# A helical minibinder against an ascorbate-specific PTS EIIA component

The starting design is a 69-residue minibinder that lays two helices and their connecting loop against the ascorbate-specific PTS system EIIA component from Bacillota.

Target sequence: MFKELIDKGLVSFYDGFDDWRDSITASCQPMLEKGIIDQGYIDSIFACIAKYGPYIVLAPNIAMPHSTESGDDVHGTEVGFMRVAKPVHFEKGNPDKDARIFFVLASINHDAHMKQMMQLATILADKDIVNALIDAKNNNDLIEIDKKYNLSTWE

Starting binder sequence: NEEEEKEELRKEIKRLVAQYERAAKEAKELIRRAIERGESEEVIAHFIFLGGLTLAIQAKEIIQIIRKL

Here is the predicted structure of the unmutated complex.
């Protein structure tokens, strides 16, 4: 699983972000540089958060940056991964909205988007896998997580 | 001792259930607000699905701790 993301150049590691907006921008950067998304997609994520709050934080430690709609700003269906050593705070005084691992979702349509989220649910529902990802410091750690938990390829 | 460890697990379960309850309330509010704002079917369906996924992820954490009792 993560070996494929690494091979595609869709994995990144950071120490921390004082401003959560920078964490979203950084998480999207590999896809932006590869032309998978345009800046308009990142802007739509910010617009959705301005409207609805940090809906992208699913559980403590876990964020999935994505827009609520597909659009002309997405040119491929891909998942990106970012791990941050220090928690990123999306809502002051609310640890429910802290994140350390980020799964960026880009999809060309709504059905592909829901499929990505369903595929992630197996990983994100396993606390042992999530804790291992939080502790991952480099690409080799992610490859070892693939092996340890027998993680399959993306569908 | 074993009984002290189980009491700490029960406290953690209570904390995680409260967290789950807050997530459920947020999910319901997002769906309601999306409907009230006249969002598209795609946006409303997205929040319904995201709420279910969020709650499933958090419920699994609670279940993993219950299995340690």
């Amino acid at each position: 699983m993560f070996k494929e993301l690494i091979d595609k150049g869709l994995v990144s590691f950071y120490d921390g972000f004082d401003d959560w907006r920078d964490s979203i921008t950084a998480s999207c950067q590999p896809m932006l540089e590869k032309g998978i998304i345009d800046q308009g997609y990142i802007d739509s994520i910010f617009a959705c958060i301005a409207k609805y709050g940090p809906y992208i934080v699913l559980a403590p430690n876990i964020a999935m940056p994505h827009s609520t709609e597909s659009g002309d700003d997405v040119h491929g269906t891909e998942v990106g991964f970012m791990r941050v050593a220090k928690p990123v705070h999306f809502e002051k005084g609310n640890p429910d909205k802290d994140a350390r691992i980020f799964f960026v979702l880009a999809s060309i349509n709504h059905d592909a988007h829901m499929k990505q989220m369903m595929q992630l649910a197996t990983i994100l529902a396993d606390k042992d896998i999530v804790n291992a990802l939080i502790d991952a410091k480099n690409n080799n750690d992610l490859i070892e997580i693939d092996k340890k938990y027998n993680l399959s390829t993306w569908e | 001792n074993e009984e002290e460890e189980k009491e700490e697990l029960r406290k953690e379960i209570k904390r995680l259930v409260a967290q789950y309850e807050r997530a459920a309330k947020e999910a319901k509010e997002l769906i309601r607000r999306a409907i009230e704002r006249g969002e598209s079917e795609e946006v409303i369906a997205h929040f319904i699905f995201l709420g279910g996924l969020t709650l499933a992820i958090q419920a699994k954490e609670i279940i993993q701790i219950i299995r340690k009792l």

Helix 1 runs from the target's loop residues P60, D96 and K97 to its K51 and Y52, which the binder's loop also meets. Helix 2 covers a largely nonpolar stretch of the target, including L58, M114, M117 and A121, and ends near target K127.

All structures are predicted, and each outcome comes from comparing computed interfaces, with nothing measured. Every variant is built on the running best and judged against it, and swaps always name binder residues.

## The middle of helix 2 and the start of helix 1

L53I changes a leucine that rests against target M117 and A121. With L53I, the binder is expected to bind about as tightly as before. Isoleucine keeps both neighbours, so the site appears to accept a differently branched side chain of the same size. The running best keeps L53.

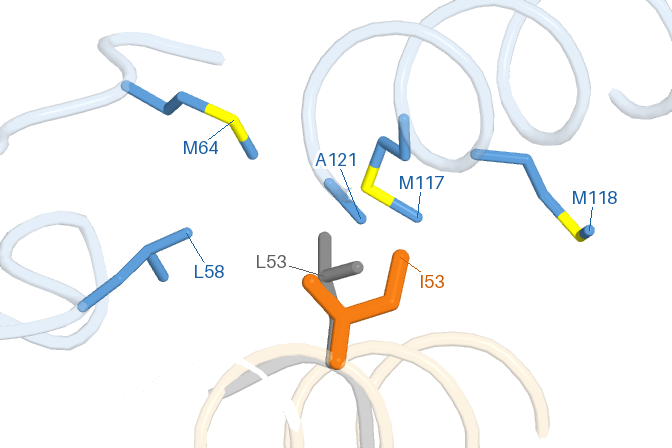
L53I beside target M64, M117 and A121, with the old side chain in gray, the new one in orange and target residues in blue. Dashes in these pictures mark polar contacts in a single prediction; only those that persist from model to model count as bonds in the text.

E5K reverses a charge early in helix 1, where the glutamate has no lasting contact with the target. The E5K variant is predicted to be much like the running best in binding. Lysine finds no partner either, which probably explains the indifference. Binder H46 stops packing against target H66 and H113 at no evident cost, and E5 stays.

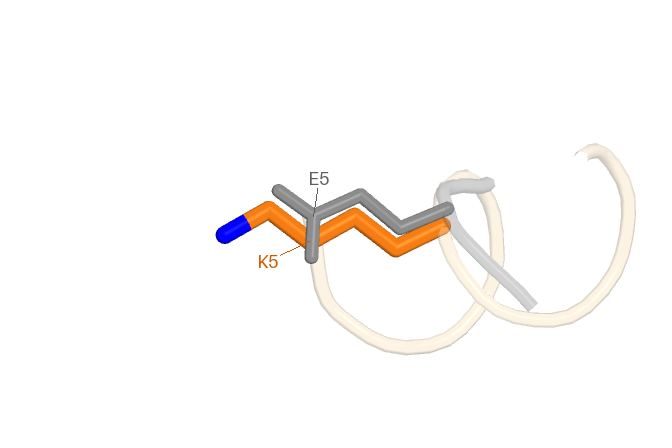
E5K, with no target residue near enough to draw.

## Around the target's L58 loop and K127

A23F puts an aromatic ring on helix 1, in place of an alanine that makes no regular contact with the target. Predicted binding, given A23F, rises. The ring lies against target L58, A59, P60 and D96, and likely buries loop surface that a methyl group cannot reach. A23F enters the running best.

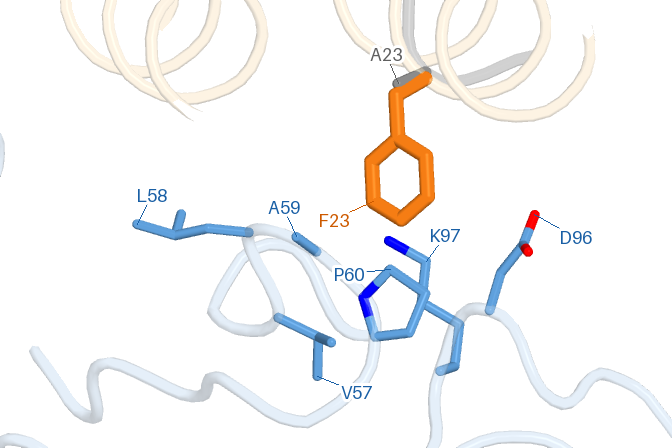
A23F with target L58, A59, P60 and D96.

Let's talk about E42R+F49V+L53V+E61K, all on helix 2. Binder E42 grazes target H110, F49 covers target M114, M117 and M118, L53 meets target M117 and A121, and E61 forms a salt bridge with target K127. The set hurts predicted binding and is dropped.

V49 loses target M118, V53 loses target M117, and K61 only brushes target A125. R42 remains at the fringe of target H110, while binder H46 picks up target M114. Thinner coverage of the methionines and the missing salt bridge are plausible causes, though their shares cannot be separated.

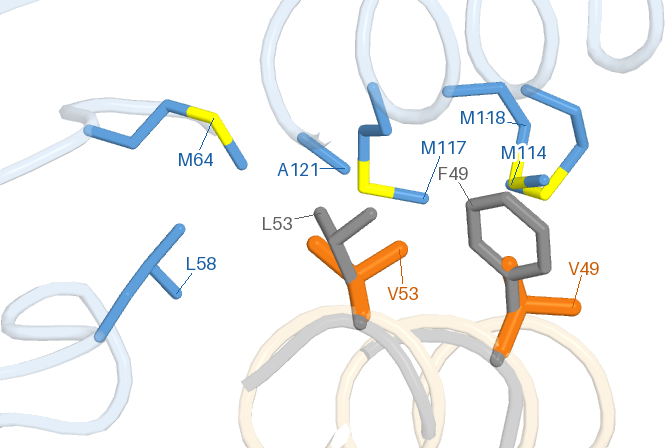
L53V and F49V with target M114, M117, M118 and A121.

Q58H replaces a helix 2 glutamine that hydrogen-bonds to the backbone of target L58 and leans on target A59. With Q58H, the binder is expected to bind more tightly. Histidine makes the same contacts, so they do not explain the gain, although a ring might present the hydrogen bond with less flexibility to give up. Q58H joins A23F in the running best.

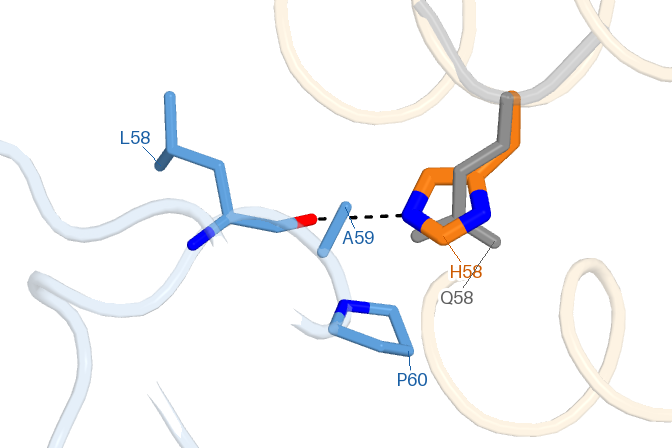
Q58H with target L58, A59 and P60.

E61R puts a positive charge where helix 2 has its salt bridge to target K127. The E61R variant is computed to bind about as well as the running best. Arginine sits near the like charge of target K127, but packs against it and target A125, and hydrogen-bonds to the backbone of target L124. These contacts may offset the lost ion pair. Binder H46 also loses its packing on target H66, and the swap is not kept.

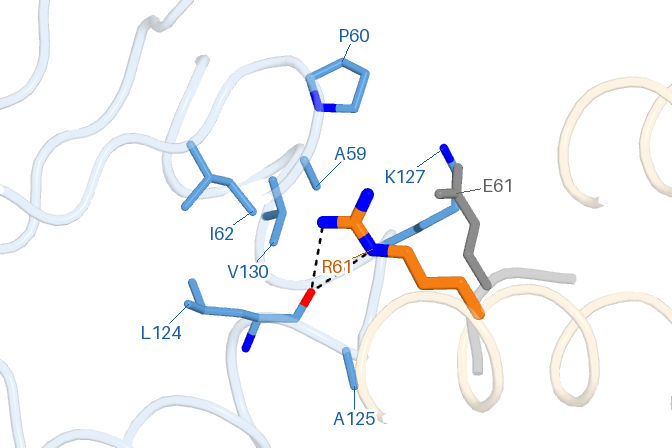
E61R with target L124, A125 and K127.

K60N shortens a helix 2 lysine that lies against target A125. Modelled binding, given K60N, stays roughly level. Asparagine keeps that contact and adds a hydrogen bond to the same residue's backbone, which may do little more than replace a bond to water. The running best is unchanged.

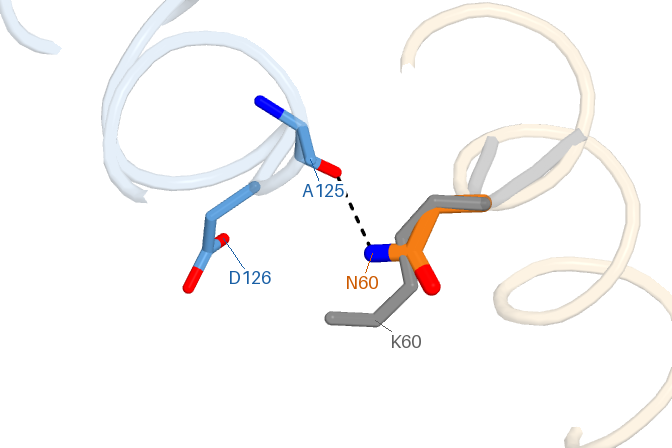
K60N with target A125 and D126.

## Helix 1, the connecting loop and the ends of the interface

Consider Q19F+L30F+R33M+Q64Y. Binder Q19 touches target P60, L30 and R33 flank target Y52, and R33 and Q64 hydrogen-bond to the target backbone at K51 and K127 respectively. This combination hurts predicted binding badly and is discarded.

Both backbone hydrogen bonds disappear, with M33 retaining only target Y52 and Y64 finding no steady partner. F19 shifts to target D96, which binder F23 stops touching. F30 reaches target Y52 and Y55, while binder E39 no longer packs against that Y52. Losing polar anchors at both ends may be the problem, and the new rings may also crowd their neighbours.

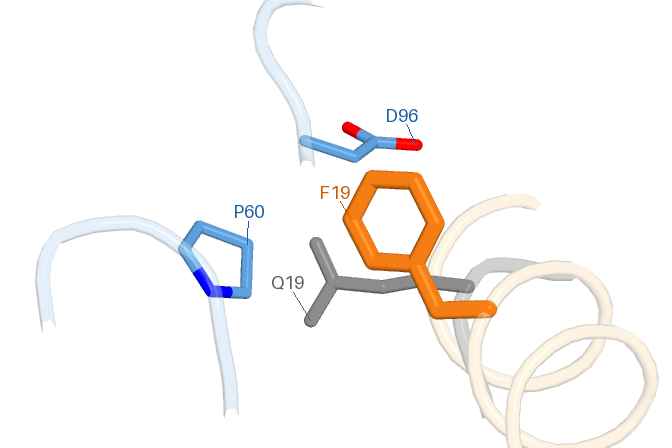
Q19F with target P60 and D96.

E39Y+H46S+I57Y+E61Y spans the loop and helix 2. Binder E39 pairs with target K51 and hydrogen-bonds to target Y52, and H46 hydrogen-bonds to target H66 amid target T68, H113 and M117. I57 rests on target L124 and A125, and E61 pairs with target K127. With these swaps, the binder is expected to bind far less tightly.

The variant cannot be placed reliably on the target, so its contacts are unknown. Removing salt bridges and a nested histidine while adding bulky tyrosines may disturb too much at once. None of the swaps is kept.

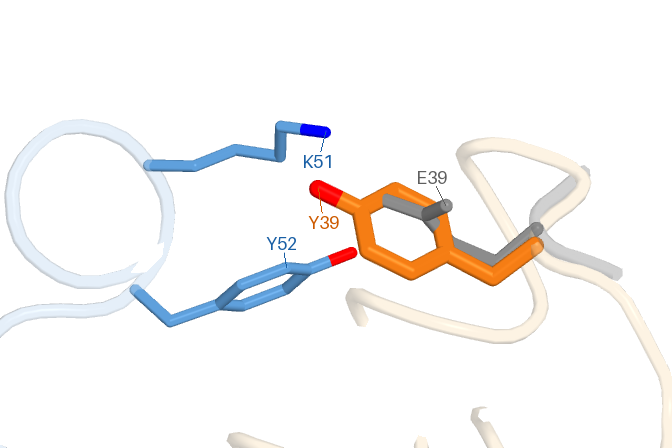
E39Y, overlaid on the earlier design's pose, with target K51 and Y52.

Q19F+F23K+R33E+Q64K alters binder Q19 on target P60, the F23 ring on the target's L58 loop and D96, and the hydrogen bonds from R33 and Q64 to the target backbone. This variant is predicted to be a far weaker binder than the running best, and is set aside.

K23 hydrogen-bonds to the backbone of target L58, but gives up the ring's packing and brings positive charge near target K97. E33 keeps only target Y52. F19 touches target P60 and D96, and K64 pairs with target D126, while binder T54 and E61 lose their packing on target L58 and K127 respectively. The new contacts apparently cannot repay the losses, among which the ring is a reasonable suspect.

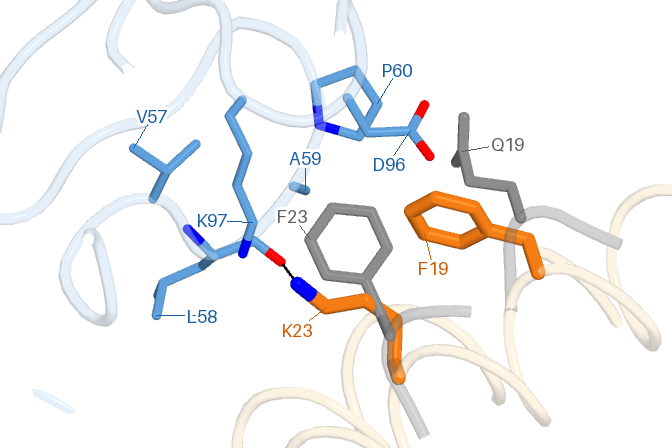
F23K and Q19F with target L58, P60, D96 and K97.

F23A alone takes away the ring that covers target L58, A59, P60 and D96. Computed binding, given F23A, drops. Alanine holds none of these contacts, which supports the reading that the ring's packing matters, with binder H58 present as well as without it. F23 stays.

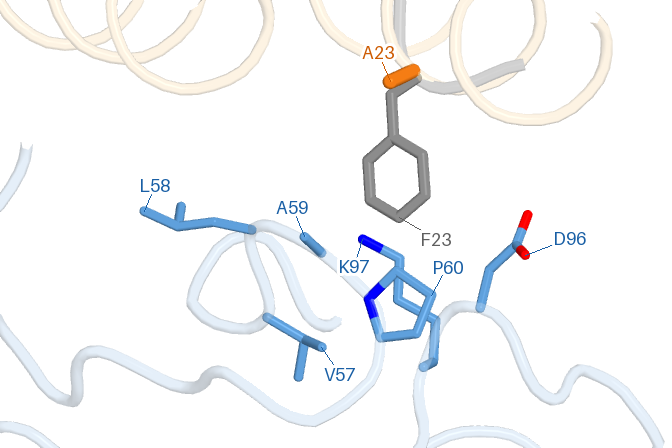
F23A with target L58, A59, P60 and D96.

Let's talk about R22K+E26L+R37K+S40E. Binder R22 and E26 form salt bridges with target D96 and K97 respectively, R37 lies along target K51 and Y52, and S40 skims target E69. The set does large harm to predicted binding and is not adopted.

K22 preserves its salt bridge and K37 its packing, but L26 hardly reaches target K97 and E40 has no stable contact. The broken pair with target K97 is the most visible loss, and an extra acid near target E69 might add repulsion. Neither cause is isolated.

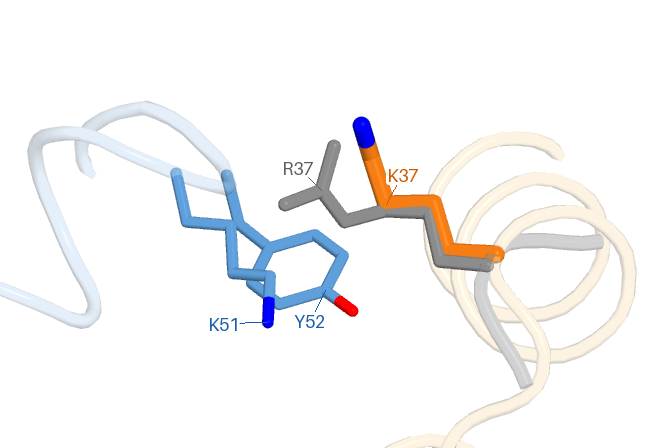
R37K with target K51 and Y52.

## The target's A121 helix and the rim at Y52

T54I+A56F+K60N+K68R falls in the later half of helix 2. Binder T54 touches target L58 and K60 touches target A125, while A56 and K68 have no consistent partners. With these swaps, the binder is expected to bind more tightly, and all four enter the running best.

F56 now covers target A121 and A125, I54 offers target L58 a fully nonpolar side chain, N60 stays on target A125, and R68 remains free. Elsewhere, binder L30 gains target Y55, L53 gains target M64, and I57 trades target A125 for target L58. Small target alanines leave room for a ring, so added hydrophobic burial through F56, I54 or both is the likely reason. K60N made little difference alone, and the others are not tested separately.

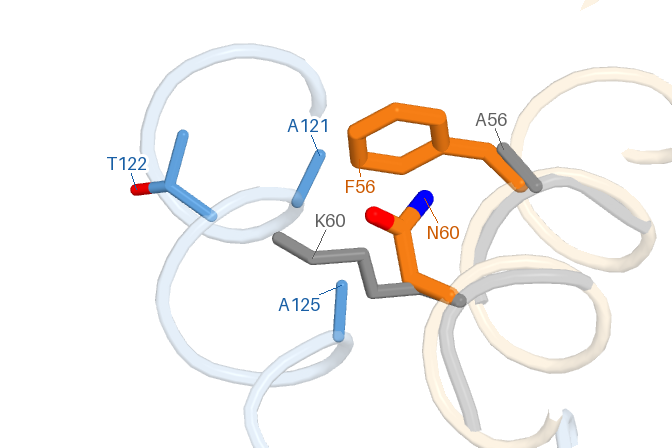
A56F and K60N with target A121, T122 and A125.

R33G+E39F+F47M+Q64Y mostly surrounds target Y52. Binder R33 and E39 touch that ring and make polar links to target K51, and F47 sits among target Y52, Y55 and T68. At the other end, Q64 hydrogen-bonds to target D126 and the backbone of target K127. This variant is modelled as a much weaker binder than the running best, and is dropped.

G33 loses contact, F39 packs on target K51 and Y52 without the polar bonds, M47 misses target Y55, and Y64 bonds to target D128 instead. Binder R37 also leaves target Y52, and V43 leaves target T68. The cluster around the tyrosine seems to loosen, and glycine may destabilize helix 1 as well.

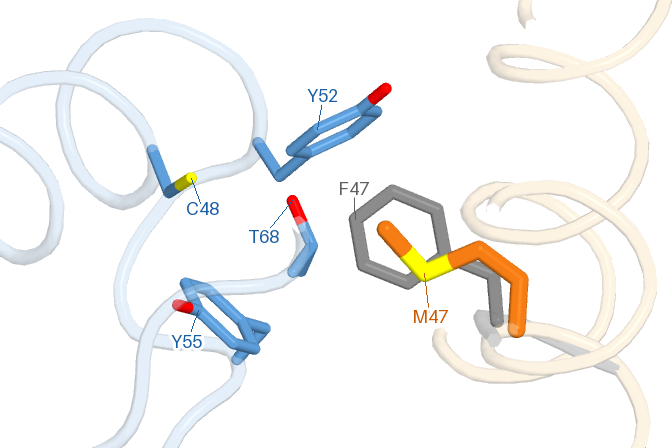
F47M with target Y52, Y55 and T68.

R37K, now alone, changes the helix 1 arginine that lies against target K51 and Y52, close to the lysine's like charge. Predicted binding, given R37K, stays about level. K37 keeps both packing contacts without the close approach of charges, suggesting that this repulsion costs little. The result also points toward the other swaps as the trouble in R22K+E26L+R37K+S40E. R37 is retained.

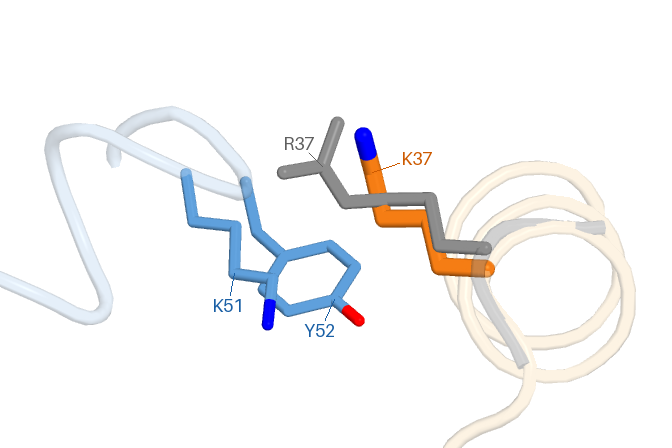
R37K beside target K51 and Y52.

Take R37E, which reverses the charge of that same arginine beside target K51 and Y52. It leaves predicted binding essentially unchanged. Glutamate touches target K51 without forming a salt bridge and lets go of target Y52. Since arginine, lysine and glutamate fare alike, charge seems unimportant at this position, and R37 again stays.

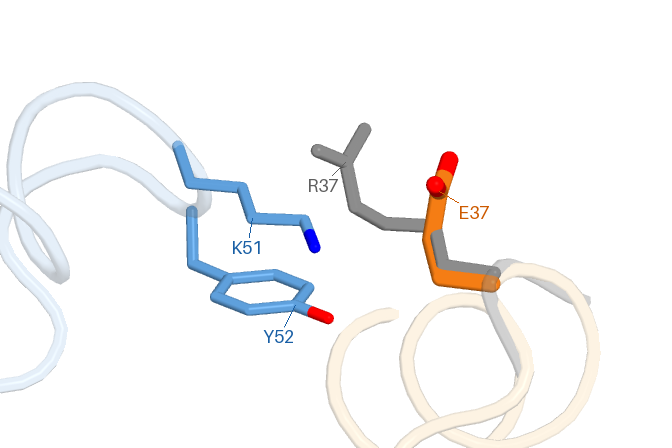
R37E with target K51 and Y52.

## The methionine patch and the face of helix 1

L53W enlarges the helix 2 leucine seated among target M64, M117 and A121. With L53W, the binder is expected to bind less tightly.

Tryptophan reaches target L58, M117, L120, A121 and L124 and hydrogen-bonds to the backbone of target M117, but leaves target M64. Although binder I57 gains target A125, H46 loses target M117, L50 loses target H66, and F56 loses target A125. The large ring probably makes its own contacts at the expense of its neighbours' fit, whereas the leucine-sized isoleucine was tolerated. L53 is kept.

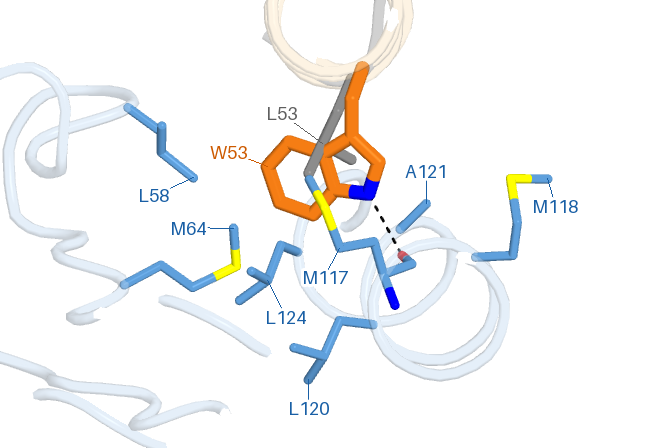
L53W with target L58, M64, M117, L120, A121 and L124.

F23L+E26R+L30I+F47M changes the ring on the target's L58 loop, the glutamate paired with target K97, and two residues that each touch target Y52 and Y55. The variant is predicted to be a far weaker binder than the running best, and is not carried forward.

L23 has no steady contact, R26 merely grazes target G53, and I30 and M47 both lose target Y55, though binder L50 picks it up. Binder Q19 trades target P60 for a hydrogen bond to target D96, L53 leaves target M64, and H58 loses its bond to the target backbone. Lost aromatic packing and the broken salt bridge may both contribute.

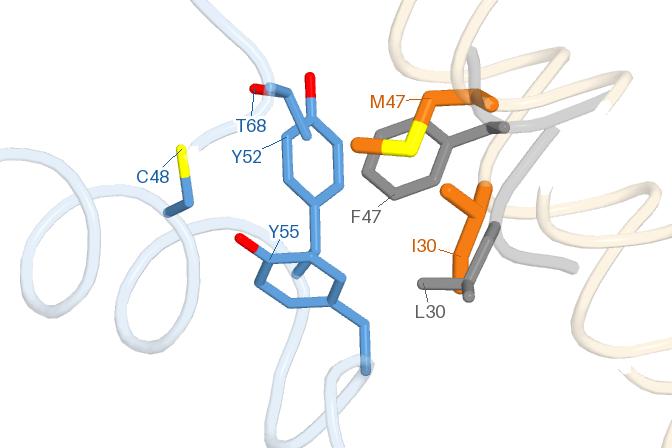
F47M and L30I with target Y52, Y55 and T68.

F23P+R37Q+E42K+F49I involves both helices. Binder F23 covers the target's L58 loop, R37 lies on target K51 and Y52, E42 hydrogen-bonds to target H110, and F49 spans target M114, M117 and M118. Computed binding, given these swaps, drops steeply, and the running best stands.

P23 is out of contact, Q37 keeps only target Y52, K42 scarcely meets target H110, and I49 keeps only target M114. Binder Q19 leaves target P60, and H58 and Q64 lose their hydrogen bonds to target L58 and D126, although N60 gains one to the backbone of target A125. Removing both rings likely uncovers two nonpolar patches, and proline may also distort helix 1.

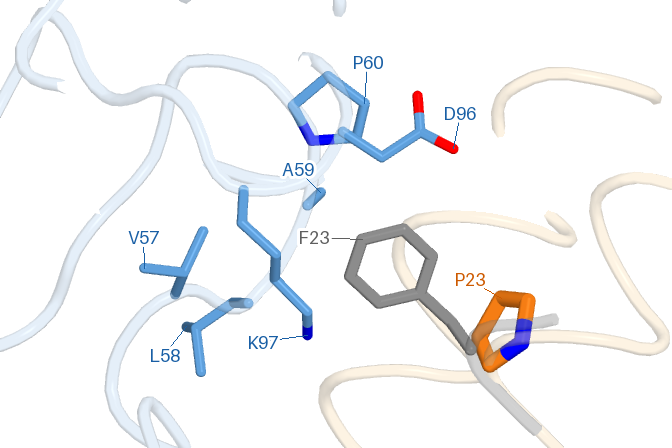
F23P with target L58, A59, P60 and D96.

## The whole interface

The overall best design carries A23F+T54I+A56F+Q58H+K60N+K68R. It is predicted to bind far better than the starting design, and its interface is modelled with confidence.

Final binder sequence: NEEEEKEELRKEIKRLVAQYERFAKEAKELIRRAIERGESEEVIAHFIFLGGLILFIHANEIIQIIRRL

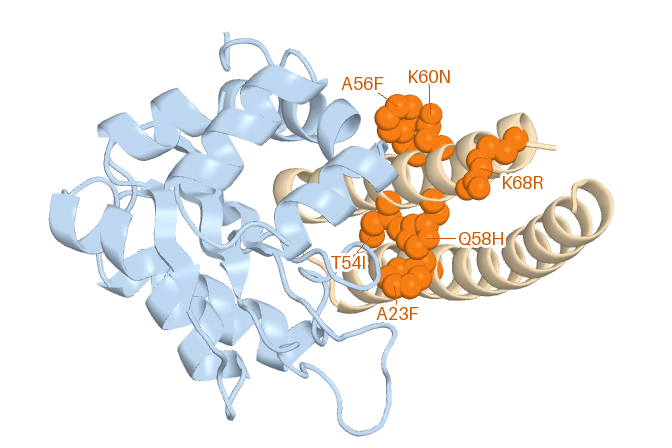
The final complex, with the target in pale blue, the binder in pale orange and side chains that differ from the start as orange spheres.

The predictions favor a binder that covers the target's L58 to P60 loop. The clearest evidence is for phenylalanine at binder position 23 and histidine at 58, each supported by a single swap. Along helix 2, they favor a continuous nonpolar face, with a leucine-sized side chain at 53 between F49 on the target's methionines and L50, I54 and I57 around target L58. Binder F47 on the target's tyrosines and F56 over target A121 and A125 extend that face, although the evidence for F47, F49, I54 and F56 comes only from combined swaps.

Around this core, the favored designs keep polar side chains: binder R22 and E26 opposite target D96 and K97, R33 and E39 at target K51 and Y52, H46 at target H66, and Q64 at the backbone of target K127. Their individual worth is unresolved. Binder positions 5, 37, 60 and 61 tolerate the single swaps tried, including changes of charge.

The predictions disfavor removing the ring at 23, forcing tryptophan into 53, and combinations that trim the nonpolar face or strip the polar anchors. An added contact appears most useful when it covers open target surface and leaves the neighbouring side chains seated.